Substitutions in a helical minibinder against the bacterial ATP synthase epsilon chain

The target, the epsilon chain of a bacterial ATP synthase, has the sequence: MISEFKLEITTPTGRVYSKAVDMVTLPGREGEMGILPQHAPLIALLGDGEIVARRGDQEDRLLVTGGCVEITPERVAVITVFATPEDAIDADKAQAARARAEARLKENISPEEVALVQASLTHSLAQLKIKRRPPQR

The starting design is a minibinder of 65 residues: QRKKSVDEDIIFLRRLIFLFKKRQKKVKKKAKKKGDSKEEEEEGKYIKELLERLEKILKKLEKKQ

Predicted structure:
Amino acid sequence: MISEFKLEITTPTGRVYSKAVDMVTLPGREGEMGILPQHAPLIALLGDGEIVARRGDQEDRLLVTGGCVEITPERVAVITVFATPEDAIDADKAQAARARAEARLKENISPEEVALVQASLTHSLAQLKIKRRPPQR
Amino acid sequence: QRKKSVDEDIIFLRRLIFLFKKRQKKVKKKAKKKGDSKEEEEEGKYIKELLERLEKILKKLEKKQ
């Protein structure tokens, strides 16, 4: 009997998250998706937003910008270019990434590269918004 | 979004695969410099598995064209 599944979130620079969880909420391209154990196989594309992973009373939140997800009954694999645990956001690094993305957009970059740089900008801005928001009580 | 979203998603996935292939090359290069590093070998295997998964997803999306 399986009451959990493995959630893995991976980017080209490394594995960002790998834990057994009992639920995950994903920002699907067509809307928010809630995934429970033993979900039928599904492949979906991700938009931009938060991944919320739960195991009992523990909750982990991560920002994701684009990508895809493969869902099986025992495993959820998120594969994306930009994913950052919210408790690991570094405002200085996010501001530097924002500045680099803005500078890249001013250059004559190919249309193929624009989508990646725009996603980088979106991701850095989302990180900065979270750091500016006061904690909710 | 329907047909346009699928085309944009295919382009994004191809770029994602490109980035993972670049990472794979860097890991192989580090392994040669350090010799038979177990840590670099494990990373290389992991990236290979991710690339296989991404290629499978891309093929499924392309068949919907």

The site spans target strands bearing Thr10, Ile43, Leu45, Ile79 and Val81, a loop at Pro12, and a helix bearing Glu112 and Leu116. Target Arg15, Arg29, Glu30 and Glu70 add further charges. The binder meets this surface with two helices.

Every structure and every effect on binding here comes from computation, and none is measured. Each step alters the baseline, the best binder so far.

1. With phenylalanine in place of Leu19, isoleucine in place of Tyr46 and asparagine in place of Arg53, the design scores far below the baseline. Originally, Leu19 rests against target Pro12, Val81 and Leu116, Tyr46 hydrogen-bonds to target Thr10, and Arg53 pairs with target Glu70. The variant cannot be placed reliably. Crowding by the ring and loss of the polar links are both plausible causes, and all three substitutions are dropped.

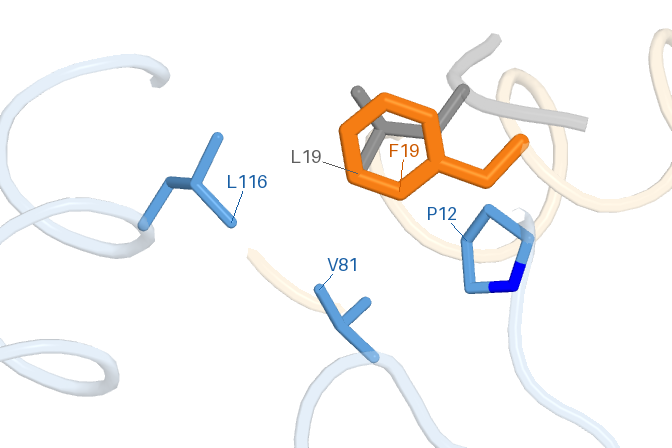
Phenylalanine (orange) in place of binder Leu19 (gray), with target Pro12, Val81 and Leu116 (blue). In every panel, a dashed line is a polar contact in that particular model; a bond that most other predictions lack is treated as absent in the text.

2. Tyrosine in place of Leu50 comes out level in the prediction and is not kept. The leucine, on the second helix, touches target Thr10. The tyrosine also meets target Ile79 and hydrogen-bonds to target Glu8 and Thr10, but binder Tyr46 loses its own hold on Thr10, so one interaction may simply replace another.

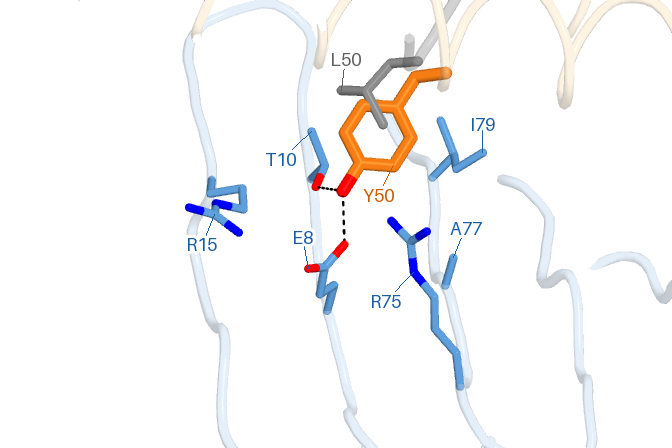
Tyrosine in place of Leu50, with target Glu8, Thr10, Ala77 and Ile79.

3. Arginine in place of Glu8, asparagine in place of Arg15 and glutamate in place of Tyr46 together score about the same as the baseline, which stands. Binder position 8 has no lasting partner either way, and Asn15 preserves the hydrogen bond to the backbone of target Glu112. Glu46 gives up the tyrosine's bond to target Thr10 for a salt bridge with target Arg15, perhaps an even exchange.

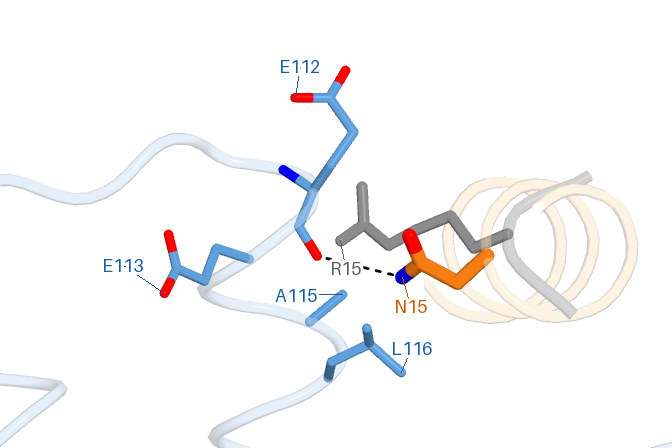
Asparagine in place of binder Arg15, with target Glu112, Glu113, Ala115 and Leu116.

4. Alanine in place of both Ser5 and Glu8, with arginine in place of Leu54, is disfavored by the calculation and discarded. Ser5 and Glu8 contribute little contact beforehand, whereas Leu54 lies against target Ile79. No dependable arrangement emerges for the variant. A charge forced onto a hydrophobic surface is a likely cause, though it is not tested alone.

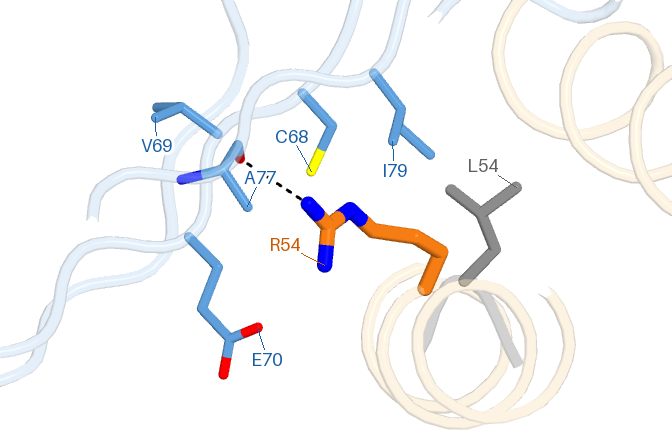
Arginine in place of Leu54, with target Cys68, Glu70, Ala77 and Ile79.

5. With methionine in place of Leu13 and tyrosine in place of Phe20, the design comes out ahead in the prediction and becomes the baseline. Position 13 only grazes the target before and after. At position 20, on the first helix, the ring still sits against target Thr10, Thr11, Pro12 and Ile79, and hydrogen bonds now reach the target backbone at Thr10, Thr11 and Thr80. The hydroxyl probably helps by satisfying backbone groups without sacrificing packing, although the methionine's share cannot be separated. Binder Glu43 also gains a salt bridge with target Arg15.

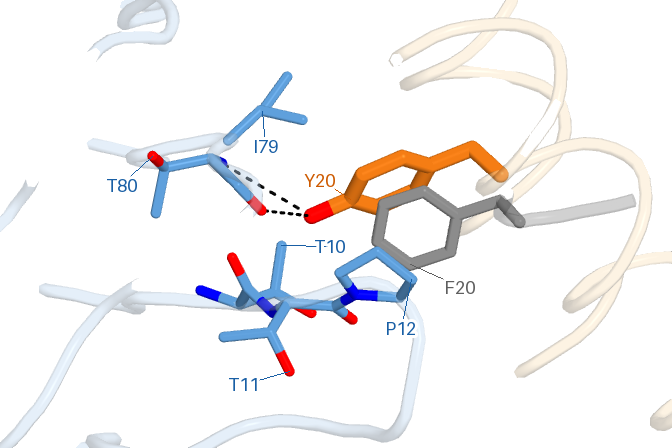
Tyrosine in place of Phe20, with target Thr10, Thr11, Pro12, Ile79 and Thr80.

6. Leucine in place of Glu43 is neither favored nor disfavored, so the glutamate stays. The salt bridge to target Arg15 gives way to faint contact with target Pro12 and Thr13, and the binder shifts. Binder Phe12 and Met13 settle against target Leu45 while Tyr20 loses target Thr10, changes that may cancel.

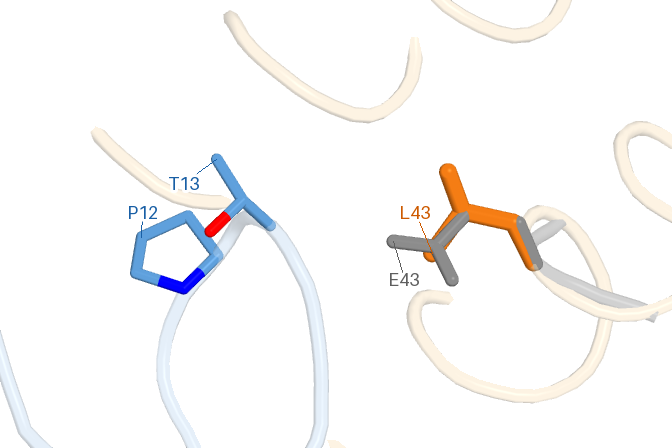
Leucine in place of Glu43 near target Pro12 and Thr13, with the old binder overlaid on the new pose.

7. Isoleucine in place of Leu19 scores above the baseline and is carried forward. The side chain keeps target Val81 and Leu116 but leaves Pro12. Along the same helix, binder Phe12 and Met13 gain contact with target Leu45, while Phe12 and Leu16 lose target Val81 and Tyr20 loses its bond to target Thr10. Because the two residues are isomers, the advantage presumably lies in shape: branching nearer the backbone may seat the helix differently.

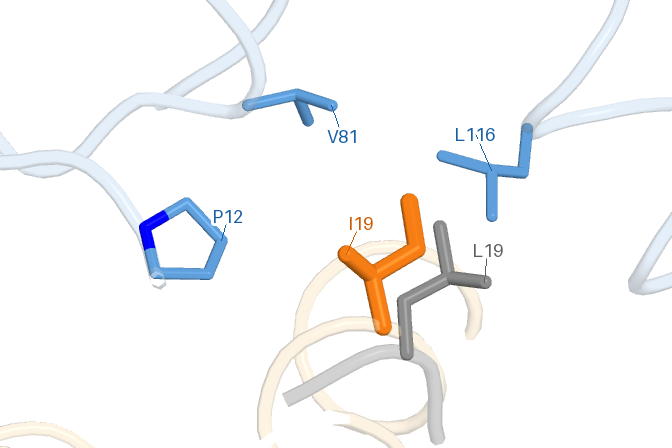
Isoleucine in place of Leu19 near target Pro12, Val81 and Leu116, with the old binder overlaid on the new pose.

8. Alanine in place of Lys63 leaves the prediction essentially unchanged and is not adopted. Neither residue, close to the binder's C-terminus, makes lasting contact with the target.

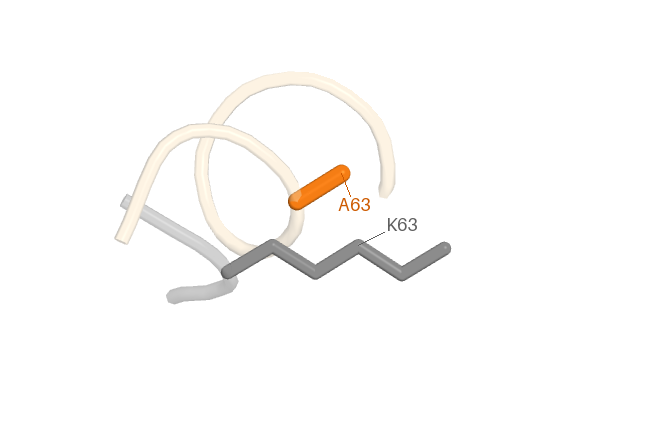
Alanine in place of Lys63, with no target residue near enough to draw.

9. Arginine in place of Ser5 and valine in place of Ile57 score on a par with the baseline, which is retained. Unlike the serine, Arg5 forms a salt bridge with target Glu30, but it also approaches target Arg29, whose repulsion may offset the gain. The smaller valine still reaches target Ile43.

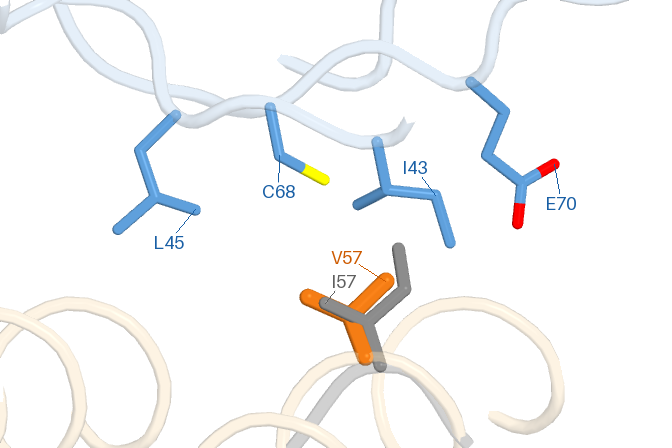
Valine in place of Ile57, with target Ile43, Leu45, Cys68 and Glu70.

10. With leucine in place of Tyr20 and glutamate in place of Arg23, the design falls far behind in the prediction and is dropped. Both original residues lean on the target's Pro12 loop, and Tyr20 also touches target Ile79 and bonds to the backbone of target Thr80. The variant's position is too uncertain to assign contacts. Leucine offers neither ring nor hydroxyl, which could explain the loss, but the charge reversal may contribute.

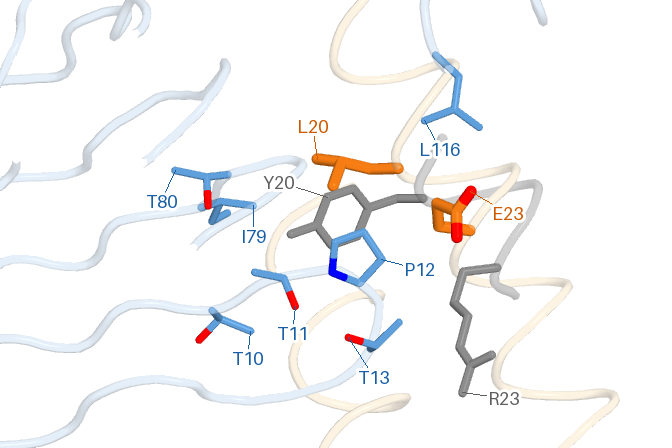
Leucine in place of Tyr20 and glutamate in place of Arg23, with target Thr10 to Thr13, Ile79 and Thr80.

11. Alanine in place of Phe12, glutamine in place of Arg23 and methionine in place of Lys60 are together favored by the calculation, giving a new baseline. Phe12 covers target Arg29, Leu45, Gly66 and Gly67, whereas alanine merely brushes the first two, and binder Glu8 now forms a salt bridge with that arginine. Gln23 keeps target Pro12 but not Thr13, and Met60 lies against target Ile43, which the lysine hardly reaches. Removing the ring may make room for the ion pair, and methionine suits a hydrophobic neighbor, but no substitution can be credited alone.

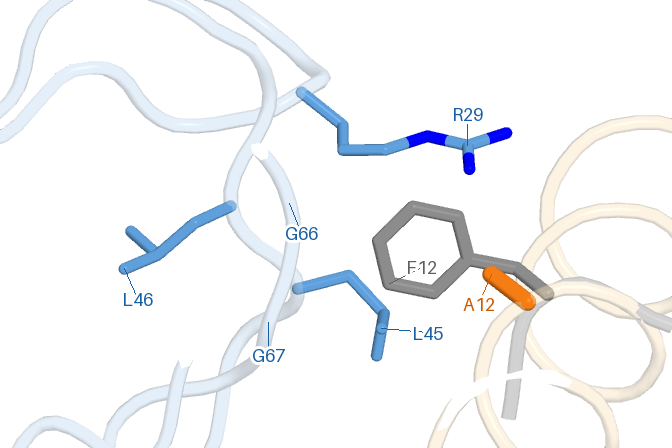
Alanine in place of Phe12, with target Arg29, Leu45, Gly66 and Gly67.

12. Arginine in place of Lys25 scores level with the baseline and is set aside. This first-helix position keeps its charge and has no stable partner on the target in either form.

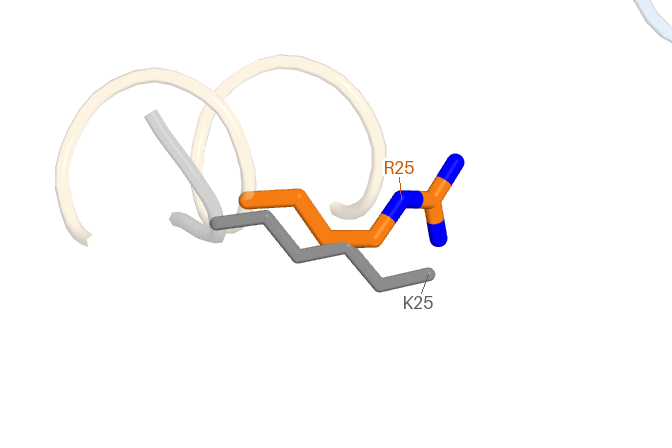
Arginine in place of Lys25, with no target residue within drawing range.

13. Leucine in place of Lys22, tyrosine in place of Gln23 and lysine in place of Glu55 come out about even with the baseline, which stands. Leu22 meets target Glu112 and Leu116, where the lysine's contact is marginal, and Tyr23 extends beyond target Pro12 to Thr13 and Leu116. Binder position 55 remains unengaged. The contacts do not explain why the extra packing brings no predicted benefit.

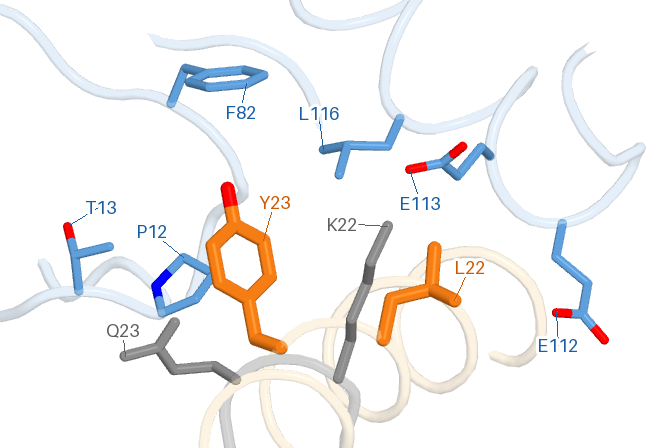
Tyrosine in place of Gln23 and leucine in place of Lys22, with target Pro12, Thr13, Glu112 and Leu116.

14. Serine in place of Glu8 makes no clear difference to the calculation, and the glutamate remains. The salt bridge to target Arg29 is replaced by hydrogen bonds from the serine's side chain and backbone. A neutral polar partner apparently serves this arginine about as well.

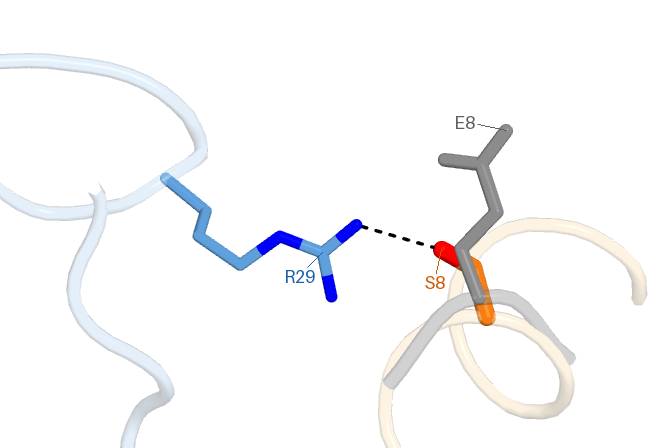
Serine in place of binder Glu8, with target Arg29.

15. Asparagine in place of Ala12, methionine in place of Leu16 and tyrosine in place of Ile19 score below the baseline and are not kept. Position 12 stays at the margin of contact. Met16 adds target Ile79 and Thr80 to Gly67, and Tyr19 adds target Pro12 and Phe82 to Val81 and Leu116. More contact need not mean a better fit, and these larger residues may crowd the first helix. Step 1 also loses with a ring at position 19, though neither step isolates it.

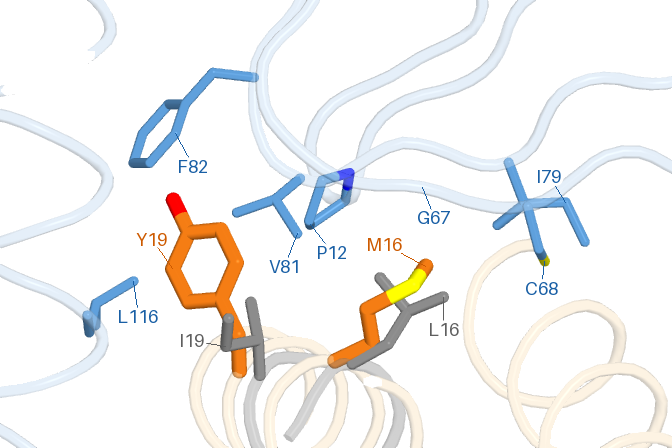
Methionine in place of Leu16 and tyrosine in place of Ile19, with target Pro12, Gly67, Ile79, Val81, Phe82 and Leu116.

16. Glutamate in place of Lys4 roughly ties with the baseline and is not taken up. Neither side chain engages the target steadily, which probably explains the tolerance of a reversed charge near the binder's N-terminus.

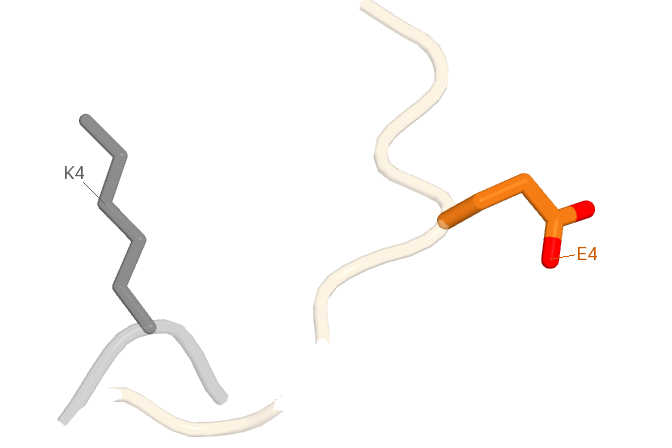
Glutamate in place of Lys4, with the old binder overlaid on the new pose and no target residue close enough to show.

17. Proline in place of Lys22 and tryptophan in place of Tyr46 are strongly disfavored by the calculation, and the baseline holds. Tyr46 by now hydrogen-bonds to the backbone of target Thr11 and Gly14, whereas tryptophan rests on target Thr10 and Gly14 without those bonds. Pro22 loses only slight contacts, but proline lacks the amide hydrogen a helix needs. Since glutamate at position 46 is tolerated in step 3, on an earlier baseline, distortion of the first helix is a reasonable suspect, alongside the bulk of tryptophan.

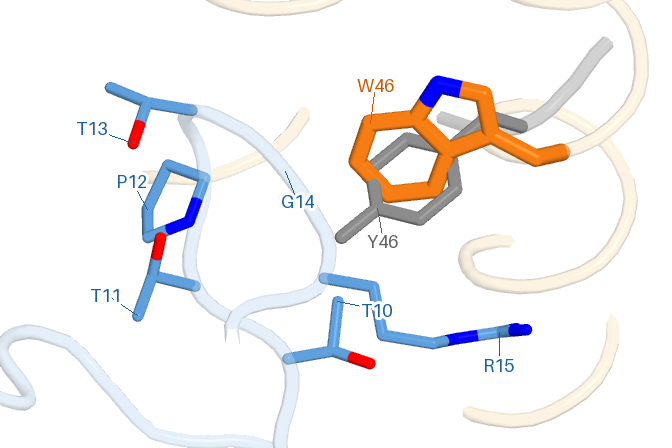
Tryptophan in place of Tyr46, with target Thr10 to Arg15.

18. Arginine in place of Ser5 and glutamine in place of Arg14 come out level in the prediction and are not retained. Arg5 turns a glancing contact with target Glu30 into a salt bridge, while binder position 14 has no steady partner before or after. As in step 9, the ion pair brings no evident gain, perhaps because water competes for it.

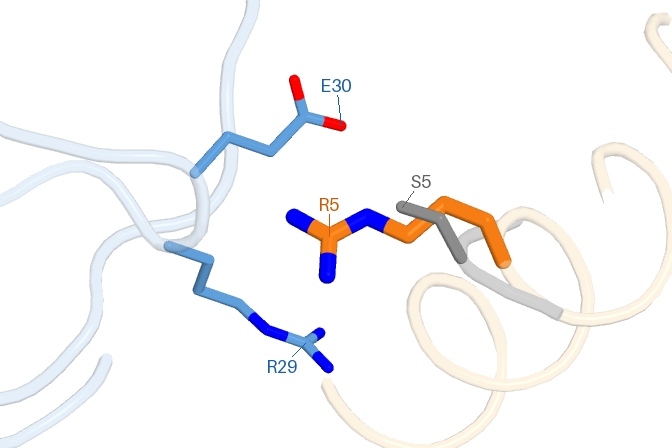
Arginine in place of Ser5, with target Arg29 and Glu30.

The best design combines steps 5, 7 and 11, has a confidently predicted interface, and scores far above the start: QRKKSVDEDIIAMRRLIFIYKKQQKKVKKKAKKKGDSKEEEEEGKYIKELLERLEKILKMLEKKQ

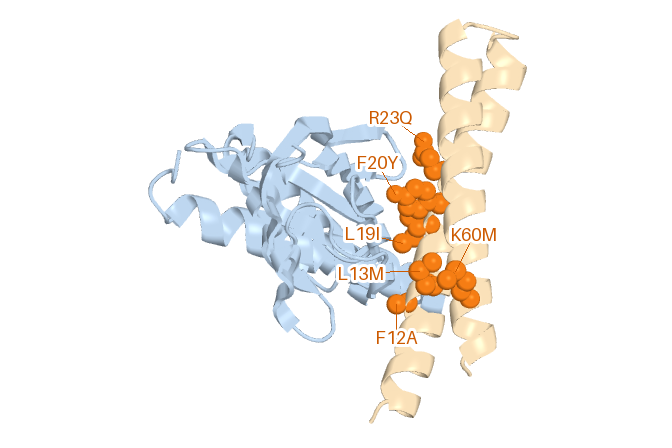
The final complex, with the target pale blue, the binder pale orange and side chains that differ from the start as orange spheres.

The predictions favor an interface centered on tyrosine at binder position 20, its ring against target Pro12 and Ile79 and its hydroxyl available to the target backbone. Beside it, isoleucine is preferred to leucine at position 19, facing target Val81 and Leu116. Binder Met13 and Leu16 cover target Leu45, Cys68 and Gly67, next to a small residue at position 12. On the second helix, the favored design presents hydrophobic side chains: Leu50 and Leu54 to target Ile79, and Ile57 and Met60 to target Ile43.

Polar partners surround this core. Binder position 8 meets target Arg29 with either glutamate or serine, Tyr46 bonds to the backbone around the target's Pro12 loop, and Arg53 pairs with target Glu70.

Extra peripheral packing, salt bridges to target Glu30 and changes away from the interface offer little predicted gain. The features to avoid, all inferred from combined substitutions, are an aromatic ring at binder position 19, loss of the ring at 20, a charge at 54 and proline within the first helix.